# Mutating an antibody Fv against a bacterial HMA domain-containing protein

The Fv covered a surface of a bacterial HMA domain-containing protein formed by a helix, a neighbouring strand and the adjoining loops. Structures and binding outcomes here all came from computational prediction, and none was measured in an assay.

Target sequence: MRKLLLIINLLLIFGCNGNIEKTKIEIPSAQCGMCAITIEGALNKIDGVKKVLVDMDALKVTVAYDGEKTDVKSFELAISNAGYQANETLSNAEVYKTLPGCCKLPEDR

Starting Fv: VH: EVQLVESGGGLVQPGGSLRLSCAASGFTFSYSIMTWVRQAPGKGLEWVSVIYDPDPTNYADSVKGRFTISRHNSKNTLFLQMNSLRAEDTAVYYCARGQSSFGMDVWGQGTTVTVSS VL: DIQMTQSPSSLSASVGDRVTITCRASQSVGDYLNWYQQKPGKAPKLLIFAADVLHTGAPSRFSGSGSGTDFTLTISSLQPEDFATYYCQQYNPGGRSTFGQGTKLEIK

This is the structural model for those sequences.
Amino acid sequence: MRKLLLIINLLLIFGCNGNIEKTKIEIPSAQCGMCAITIEGALNKIDGVKKVLVDMDALKVTVAYDGEKTDVKSFELAISNAGYQANETLSNAEVYKTLPGCCKLPEDR
Amino acid sequence: EVQLVESGGGLVQPGGSLRLSCAASGFTFSYSIMTWVRQAPGKGLEWVSVIYDPDPTNYADSVKGRFTISRHNSKNTLFLQMNSLRAEDTAVYYCARGQSSFGMDVWGQGTTVTVSS
Amino acid sequence: DIQMTQSPSSLSASVGDRVTITCRASQSVGDYLNWYQQKPGKAPKLLIFAADVLHTGAPSRFSGSGSGTDFTLTISSLQPEDFATYYCQQYNPGGRSTFGQGTKLEIK
């Protein structure tokens, strides 16, 4: 009884304190503020994502998330399907073609 | 080294026009969301307008139809064309850059617009 | 537009005090809430963005908290250079933005 109550209390404390993870994803094909808006929108739709910060100076996005609900591969896929490269995951070519000119690499404009 | 410098303020009669400029340096201007914010004497900050590249744009209701925000990315310059000026447009006008998640992290020193008879 | 209401409109505090300033949005703004400091005759400076992220170069005694409609700026140990007016701002990506009316902080 006392060991079970201790285990339950420890699990509750751990669950409250321990579920949010952070990762940084490179977005090297992002070119403008509209890219940032599109990437934020795509990531914020993912269940378990808590905060999304796009840094256009560094061309990186920081994602805080519940690791029990989602993962980095889901983020890379969502960014790719929005038309942008994410880490080593190349953009979805069909979606990339539909991006506005300011969201494409200079050589593709 | 990141810097914004406003110019083009001055004294103008009601109904007149004025064009503000904001010169940017030390960062990739085309990546930034650019904003005008004004502050009337003794008053708080008022958001005026925002521009992406070159769209979308948005305006405060108090200036919509009278003010036009624009940018020239190759010259690192932001503009605010102000038409049909009124006494209540009297303010210090700041340009500021931001990024979607980061707020306005660089501000100019401001340029003063006075609308008076 | 989203109305941003700051409380208090002004306050006085002593060096070393813990100071709390609040900001309430008329509807949810998620985490899209920034805090600025403005000293007389100067341009505003960003302190906090995305509700709780300290801007690079802002003193660590500043912190932000909240989400949705209720937000707080805290100064853990007030310093003489913190005499200023503080503004919250909701930032709606792609849309319109609004500032709170400001909170004037005076040092006793």

Residues are numbered sequentially along each chain, not by an antibody scheme, and binder residues are marked heavy or light. The target helix presented Gly33, Met34, Ile37, Glu40 and Asn44, while the strand ran from Lys50 through Val54 toward a loop carrying Met56 and Asp57. Each mutant was built on and compared with the reference, the best design up to that point, initially the starting Fv.

Mutant 1. Heavy p.Ser100Tyr was predicted to destabilize the complex. In CDR-H3, the serine had hydrogen-bonded to target Glu40, whereas the mutant gave no reliable pose. A large ring may have been hard to fit beside the helix.

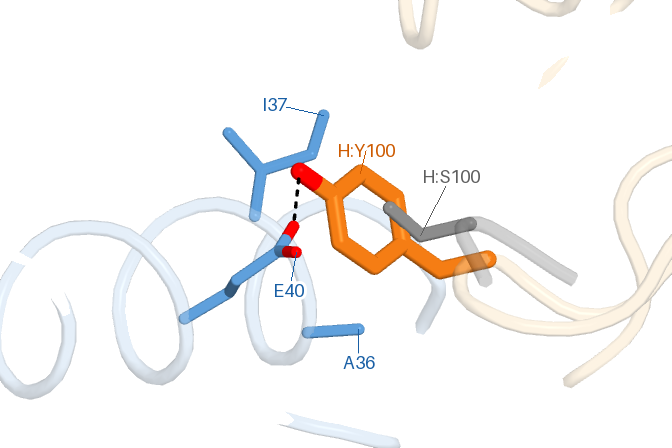
Heavy p.Ser100Tyr near target Ala36, Ile37 and Glu40, with the old side chain in gray, the new one in orange and target residues in blue. Here and below, any dashes link polar atoms that lie close in one sampled model; a bond that most other predictions lack is treated as absent in the text.

Mutant 2. With light p.Pro93Ala, predicted binding was greatly reduced. This CDR-L3 proline had rested against target Ile37, and without it the Fv could not be placed with confidence. Alanine offers less nonpolar surface and a freer backbone, either of which could have mattered.

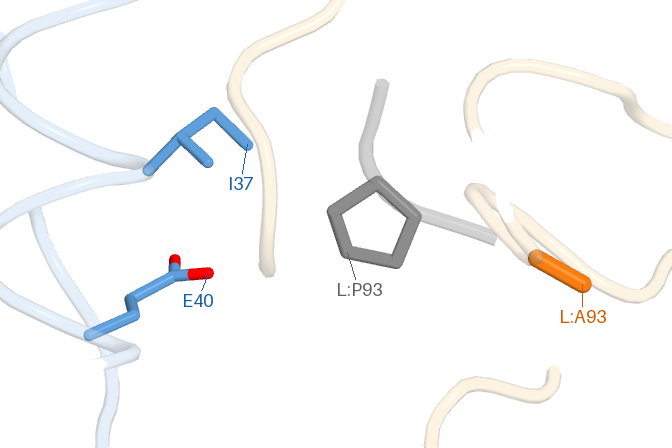
Light p.Pro93Ala, laid onto the earlier design's pose, with target Ile37 and Glu40.

Mutant 3. Heavy p.Tyr31Lys came out behind in the prediction. The CDR-H1 tyrosine had lain against target Gln31 and Met56, but the lysine mutant's pose was uncertain. A narrow, flexible chain was probably a poor substitute for the flat ring.

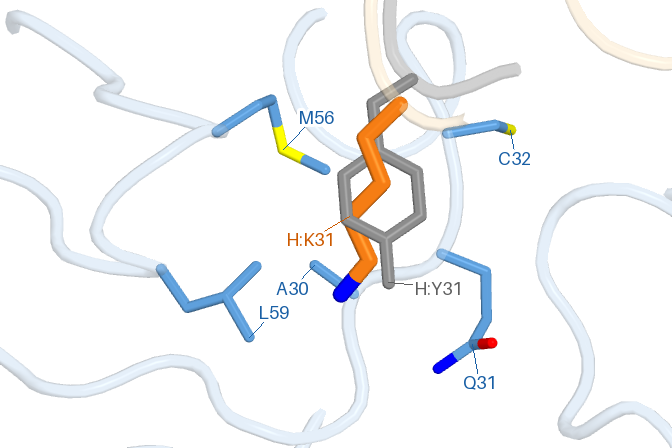
Heavy p.Tyr31Lys with target Ala30, Gln31, Cys32, Met56 and Leu59.

Mutant 4. For heavy p.Tyr31Met/p.Ser101Ala with light p.Asp31Gly, the predicted effect was strongly negative. Besides the tyrosine ring, the mutations removed the hydroxyl of heavy Ser101, a CDR-H3 residue bonded to target Glu40 and the backbone of Val52 and Val54. They also removed the acid in CDR-L1 that had formed a salt bridge with target Lys51. No dependable pose emerged, and the loss could not be assigned to one mutation.

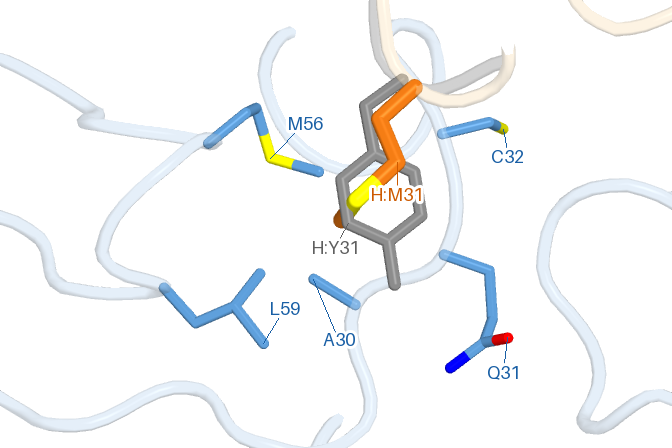
Heavy p.Tyr31Met with target Ala30, Gln31, Cys32, Met56 and Leu59.

Mutant 5. Heavy p.Phe27Tyr/p.Thr28Ile/p.Pro56Asn was predicted to bind more tightly and became the reference. In CDR-H1, where neither original residue had held a steady contact, heavy Tyr27 grazed target Asp57 and heavy Ile28 stayed clear. In CDR-H2, heavy Asn56 lay against target Met34 as the proline had. New packing appeared elsewhere, with heavy Ile33 on target Gly33 and heavy Asp53 on target Cys102. The loops may have settled closer, although no single mutation could be credited.

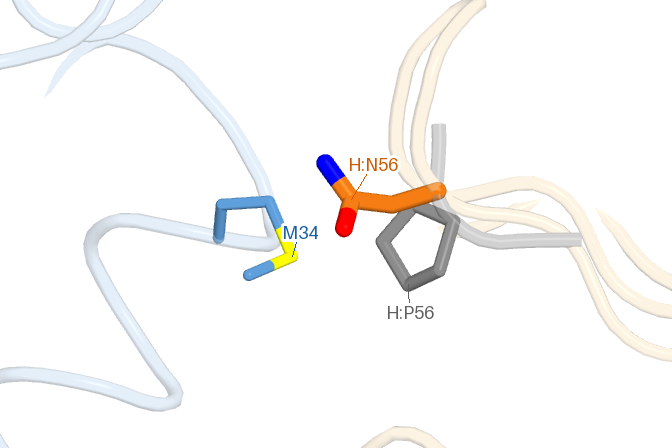
Heavy p.Pro56Asn with target Met34.

Mutant 6. Heavy p.Tyr31Met, this time alone, was predicted to destabilize the complex severely. The tyrosine had covered target Gln31, Met56 and Leu59, while methionine left the pose unresolved. Hydrophobicity alone did not seem to satisfy this site.

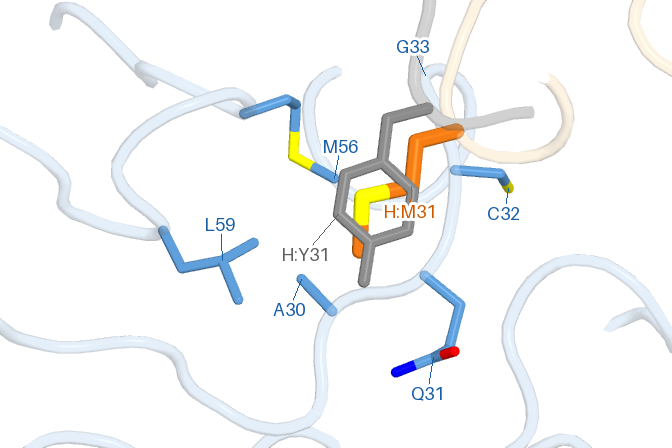
Heavy p.Tyr31Met with target Ala30, Gln31, Cys32, Gly33, Met56 and Leu59.

Mutant 7. Heavy p.Tyr27Phe/p.Asn56Pro with light p.Arg96Pro was predicted to bind more weakly. Heavy Phe27 still brushed target Asp57, but the restored proline only skimmed target Met34, and heavy Asp53 left target Cys102. Light position 96, in CDR-L3, had no lasting contact before or after. Looser CDR-H2 packing was one possible cause, and an altered light-chain loop another.

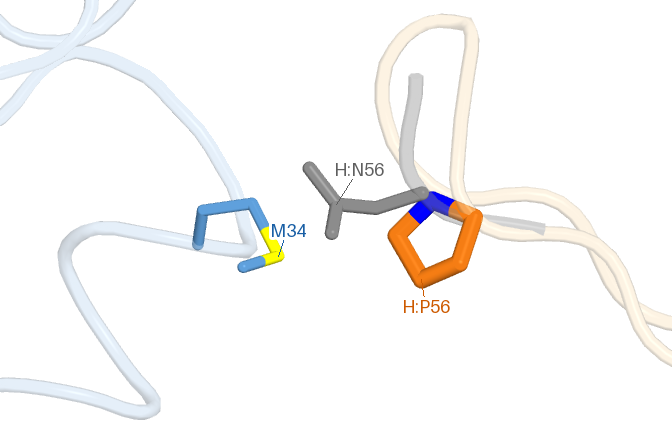
Heavy p.Asn56Pro with target Met34.

Mutant 8. With heavy p.Tyr31Arg, predicted binding was improved, and the mutation was carried forward. Arginine gave up the tyrosine's contact with target Gln31, kept the packing on Met56 and Leu59, and added hydrogen bonds to the backbone of Met56 and Asp57. Heavy Gln99 also gained packing on target Met56, and heavy Phe102 on target Val54. Like tyrosine, and unlike lysine or methionine, arginine has a flat, polar end, which may explain why it suited this loop.

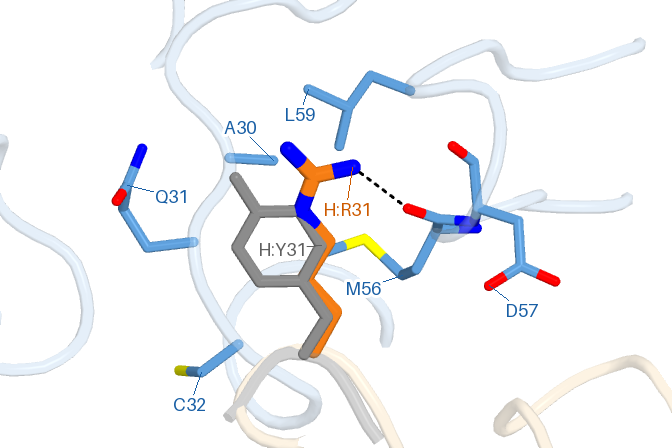
Heavy p.Tyr31Arg with target Ala30, Gln31, Cys32, Met56, Asp57 and Leu59.

Mutant 9. Heavy p.Tyr52Leu left predicted binding essentially unchanged and was not retained. Leucine covered target Met34 and Ile37 as the CDR-H2 tyrosine had, suggesting that this patch needed nonpolar bulk more than a ring. Heavy Asp53 lost touch with target Cys102 at no evident cost.

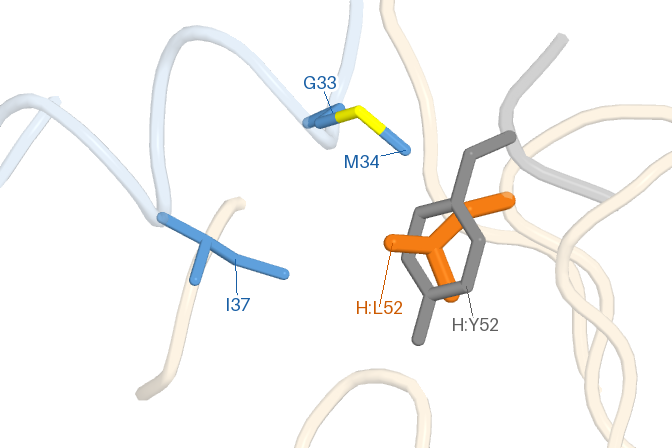
Heavy p.Tyr52Leu with target Gly33, Met34 and Ile37.

Mutant 10. Heavy p.Arg31Phe with light p.Tyr32Asn/p.Ala50Gln came out far behind in the prediction. Phenylalanine packed against target Gln31, Met56 and Leu59 and made a main-chain bond to Gly33, but lacked arginine's hydrogen bonds to the loop. In CDR-L1, light Asn32 lost the tyrosine's bond to target Asn44. In CDR-L2, light Gln50 kept its main-chain bond to target Lys51, and added packing on Lys51 and Leu53 and a bond to the Val52 backbone. Heavy-chain contacts with target Met34, Val54 and Cys102 were lost as well. The added contacts apparently did not compensate, though the mutations' separate effects were unknown.

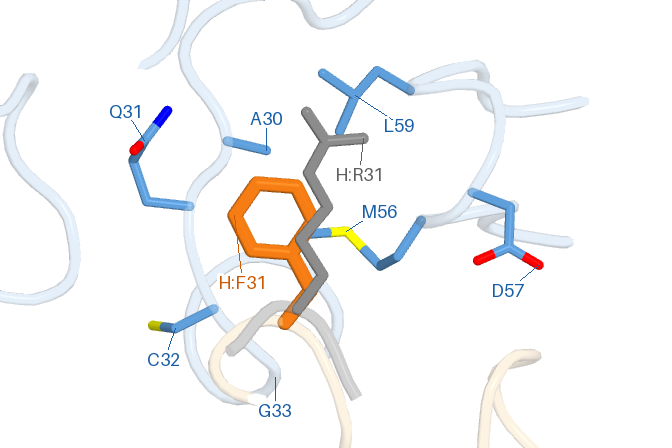
Heavy p.Arg31Phe with target Ala30, Gln31, Cys32, Gly33, Met56, Asp57 and Leu59.

Mutant 11. The predicted effect of heavy p.Ser100His was about neutral, so the reference stood. Histidine held no steady contact, and hydrogen bonds to target Glu40 were lost at both heavy 100 and heavy Ser101. Light Tyr32 bonded to Glu40 instead, perhaps offsetting the loss.

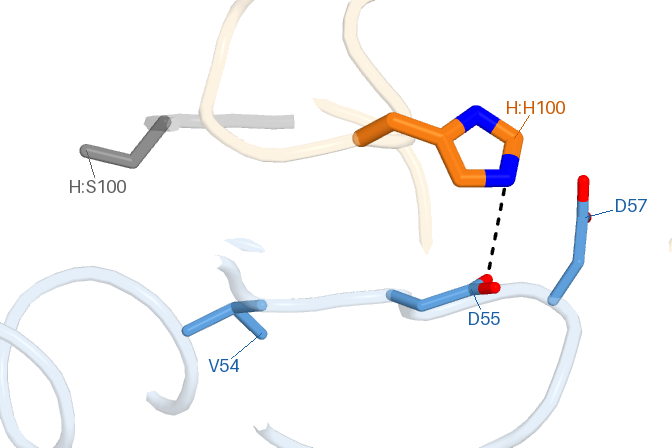
Heavy p.Ser100His, with the old binder laid onto the new pose, near target Val54, Asp55 and Asp57.

Mutant 12. Heavy p.Ser100Trp was predicted to bind much more weakly. Tryptophan traded the serine's bond to target Glu40 for packing on Ala36 and Ile37, and light Tyr32 again picked up Glu40. However, heavy Arg31 lost its bond to the target Asp57 backbone, and heavy Ile33 and Asp53 left target Gly33 and Cys102. Together with the tyrosine and histidine results, this suggested room for a small ring but not a large one.

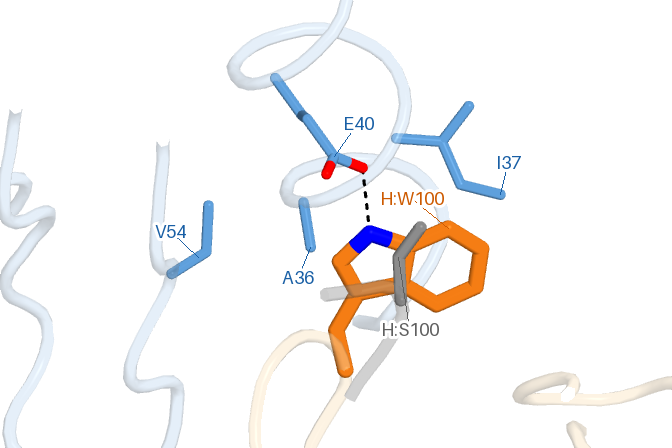
Heavy p.Ser100Trp with target Ala36, Ile37, Glu40 and Val54.

Mutant 13. Heavy p.Arg31Lys/p.Asn56Glu/p.Ser101Asn sharply reduced predicted binding. The original residues had engaged the target's Met56 loop, Met34, and Glu40 with the adjacent strand, respectively. The mutant had no trustworthy pose from which to read new contacts. Lysine had also fared poorly in mutant 3, but here any of the changes could have contributed.

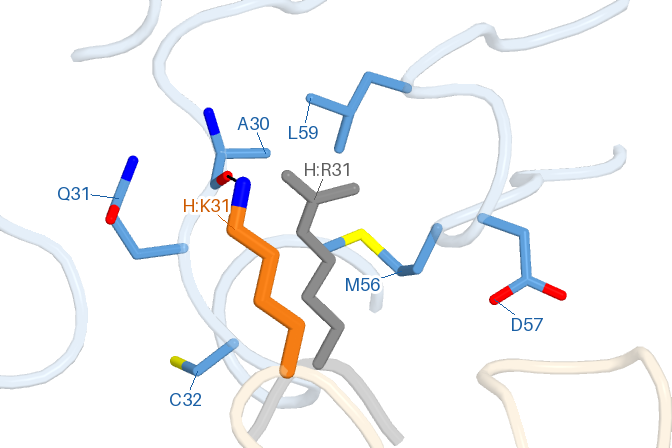
Heavy p.Arg31Lys with target Ala30, Gln31, Cys32, Met56, Asp57 and Leu59.

Mutant 14. For light p.Tyr32Ser, the predicted effect was negative. The tyrosine had hydrogen-bonded to target Asn44, while serine made no persistent contact. Its hydroxyl, like the asparagine amide in mutant 10, probably fell short of the helix.

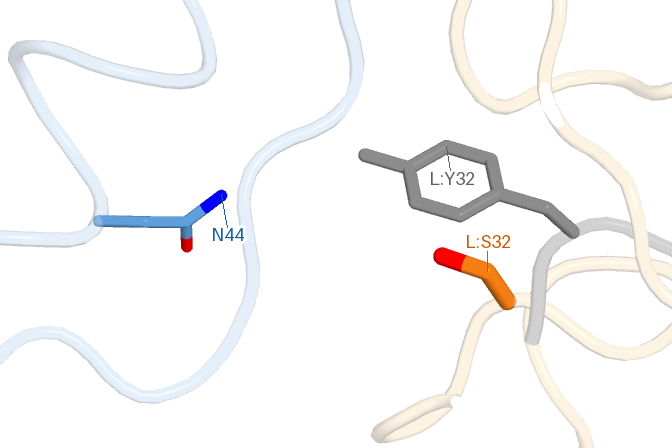
Light p.Tyr32Ser with target Asn44.

Mutant 15. Heavy p.Ser101Tyr was predicted to stabilize the complex and became the reference. Tyrosine kept the main-chain bond to target Glu40 but gave up the serine's side-chain bond to it and its contacts with Leu53 and Val54. It instead hydrogen-bonded to target Asn44 and the Val52 backbone, and its length plausibly helped it bridge helix and strand. Heavy Ile28 gained packing and a main-chain bond at target Asp57, and heavy Ile33 reached target Ile37. Meanwhile heavy Arg97 lost its salt bridge to target Asp57, and heavy Gln99 left target Met56.

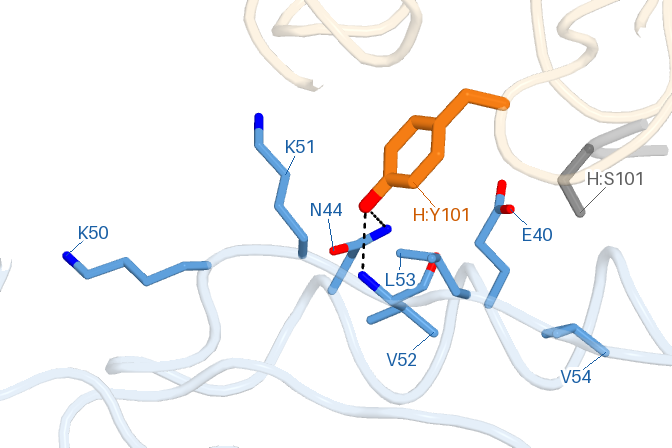
Heavy p.Ser101Tyr with target Glu40, Asn44, Lys50, Lys51, Val52, Leu53 and Val54.

The best design was mutant 15, carrying heavy p.Phe27Tyr/p.Thr28Ile/p.Tyr31Arg/p.Pro56Asn/p.Ser101Tyr and the original light chain. It came out far ahead of the starting Fv in the prediction, with a confidently modelled interface.

Final Fv: VH: EVQLVESGGGLVQPGGSLRLSCAASGYIFSRSIMTWVRQAPGKGLEWVSVIYDPDNTNYADSVKGRFTISRHNSKNTLFLQMNSLRAEDTAVYYCARGQSYFGMDVWGQGTTVTVSS VL: DIQMTQSPSSLSASVGDRVTITCRASQSVGDYLNWYQQKPGKAPKLLIFAADVLHTGAPSRFSGSGSGTDFTLTISSLQPEDFATYYCQQYNPGGRSTFGQGTKLEIK

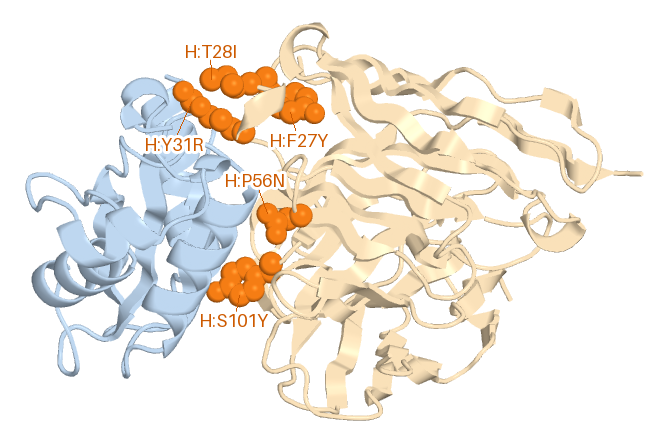
The final complex, with the target in pale blue, the binder in pale orange and side chains that differ from the start as orange spheres.

Against this target, the predictions favored arginine at heavy 31, packing on Met56 and Leu59 while bonding to the loop backbone. They favored tyrosines at heavy 101 and light 32, long enough to reach the polar target residues Glu40 and Asn44. The nonpolar target patch at Met34 and Ile37 accepted tyrosine or leucine at heavy 52, with heavy Ile33 and Asn56 alongside. Heavy Tyr27, Ile28 and Asn56 were supported only as a group. On the strand, light Asp31 and Asp52 formed salt bridges with target Lys51 and light Phe49 covered target Leu53, although none was tested alone. The predictions disfavored lysine or methionine at heavy 31, tyrosine or tryptophan at heavy 100, a short side chain at light 32, and alanine in place of light Pro93.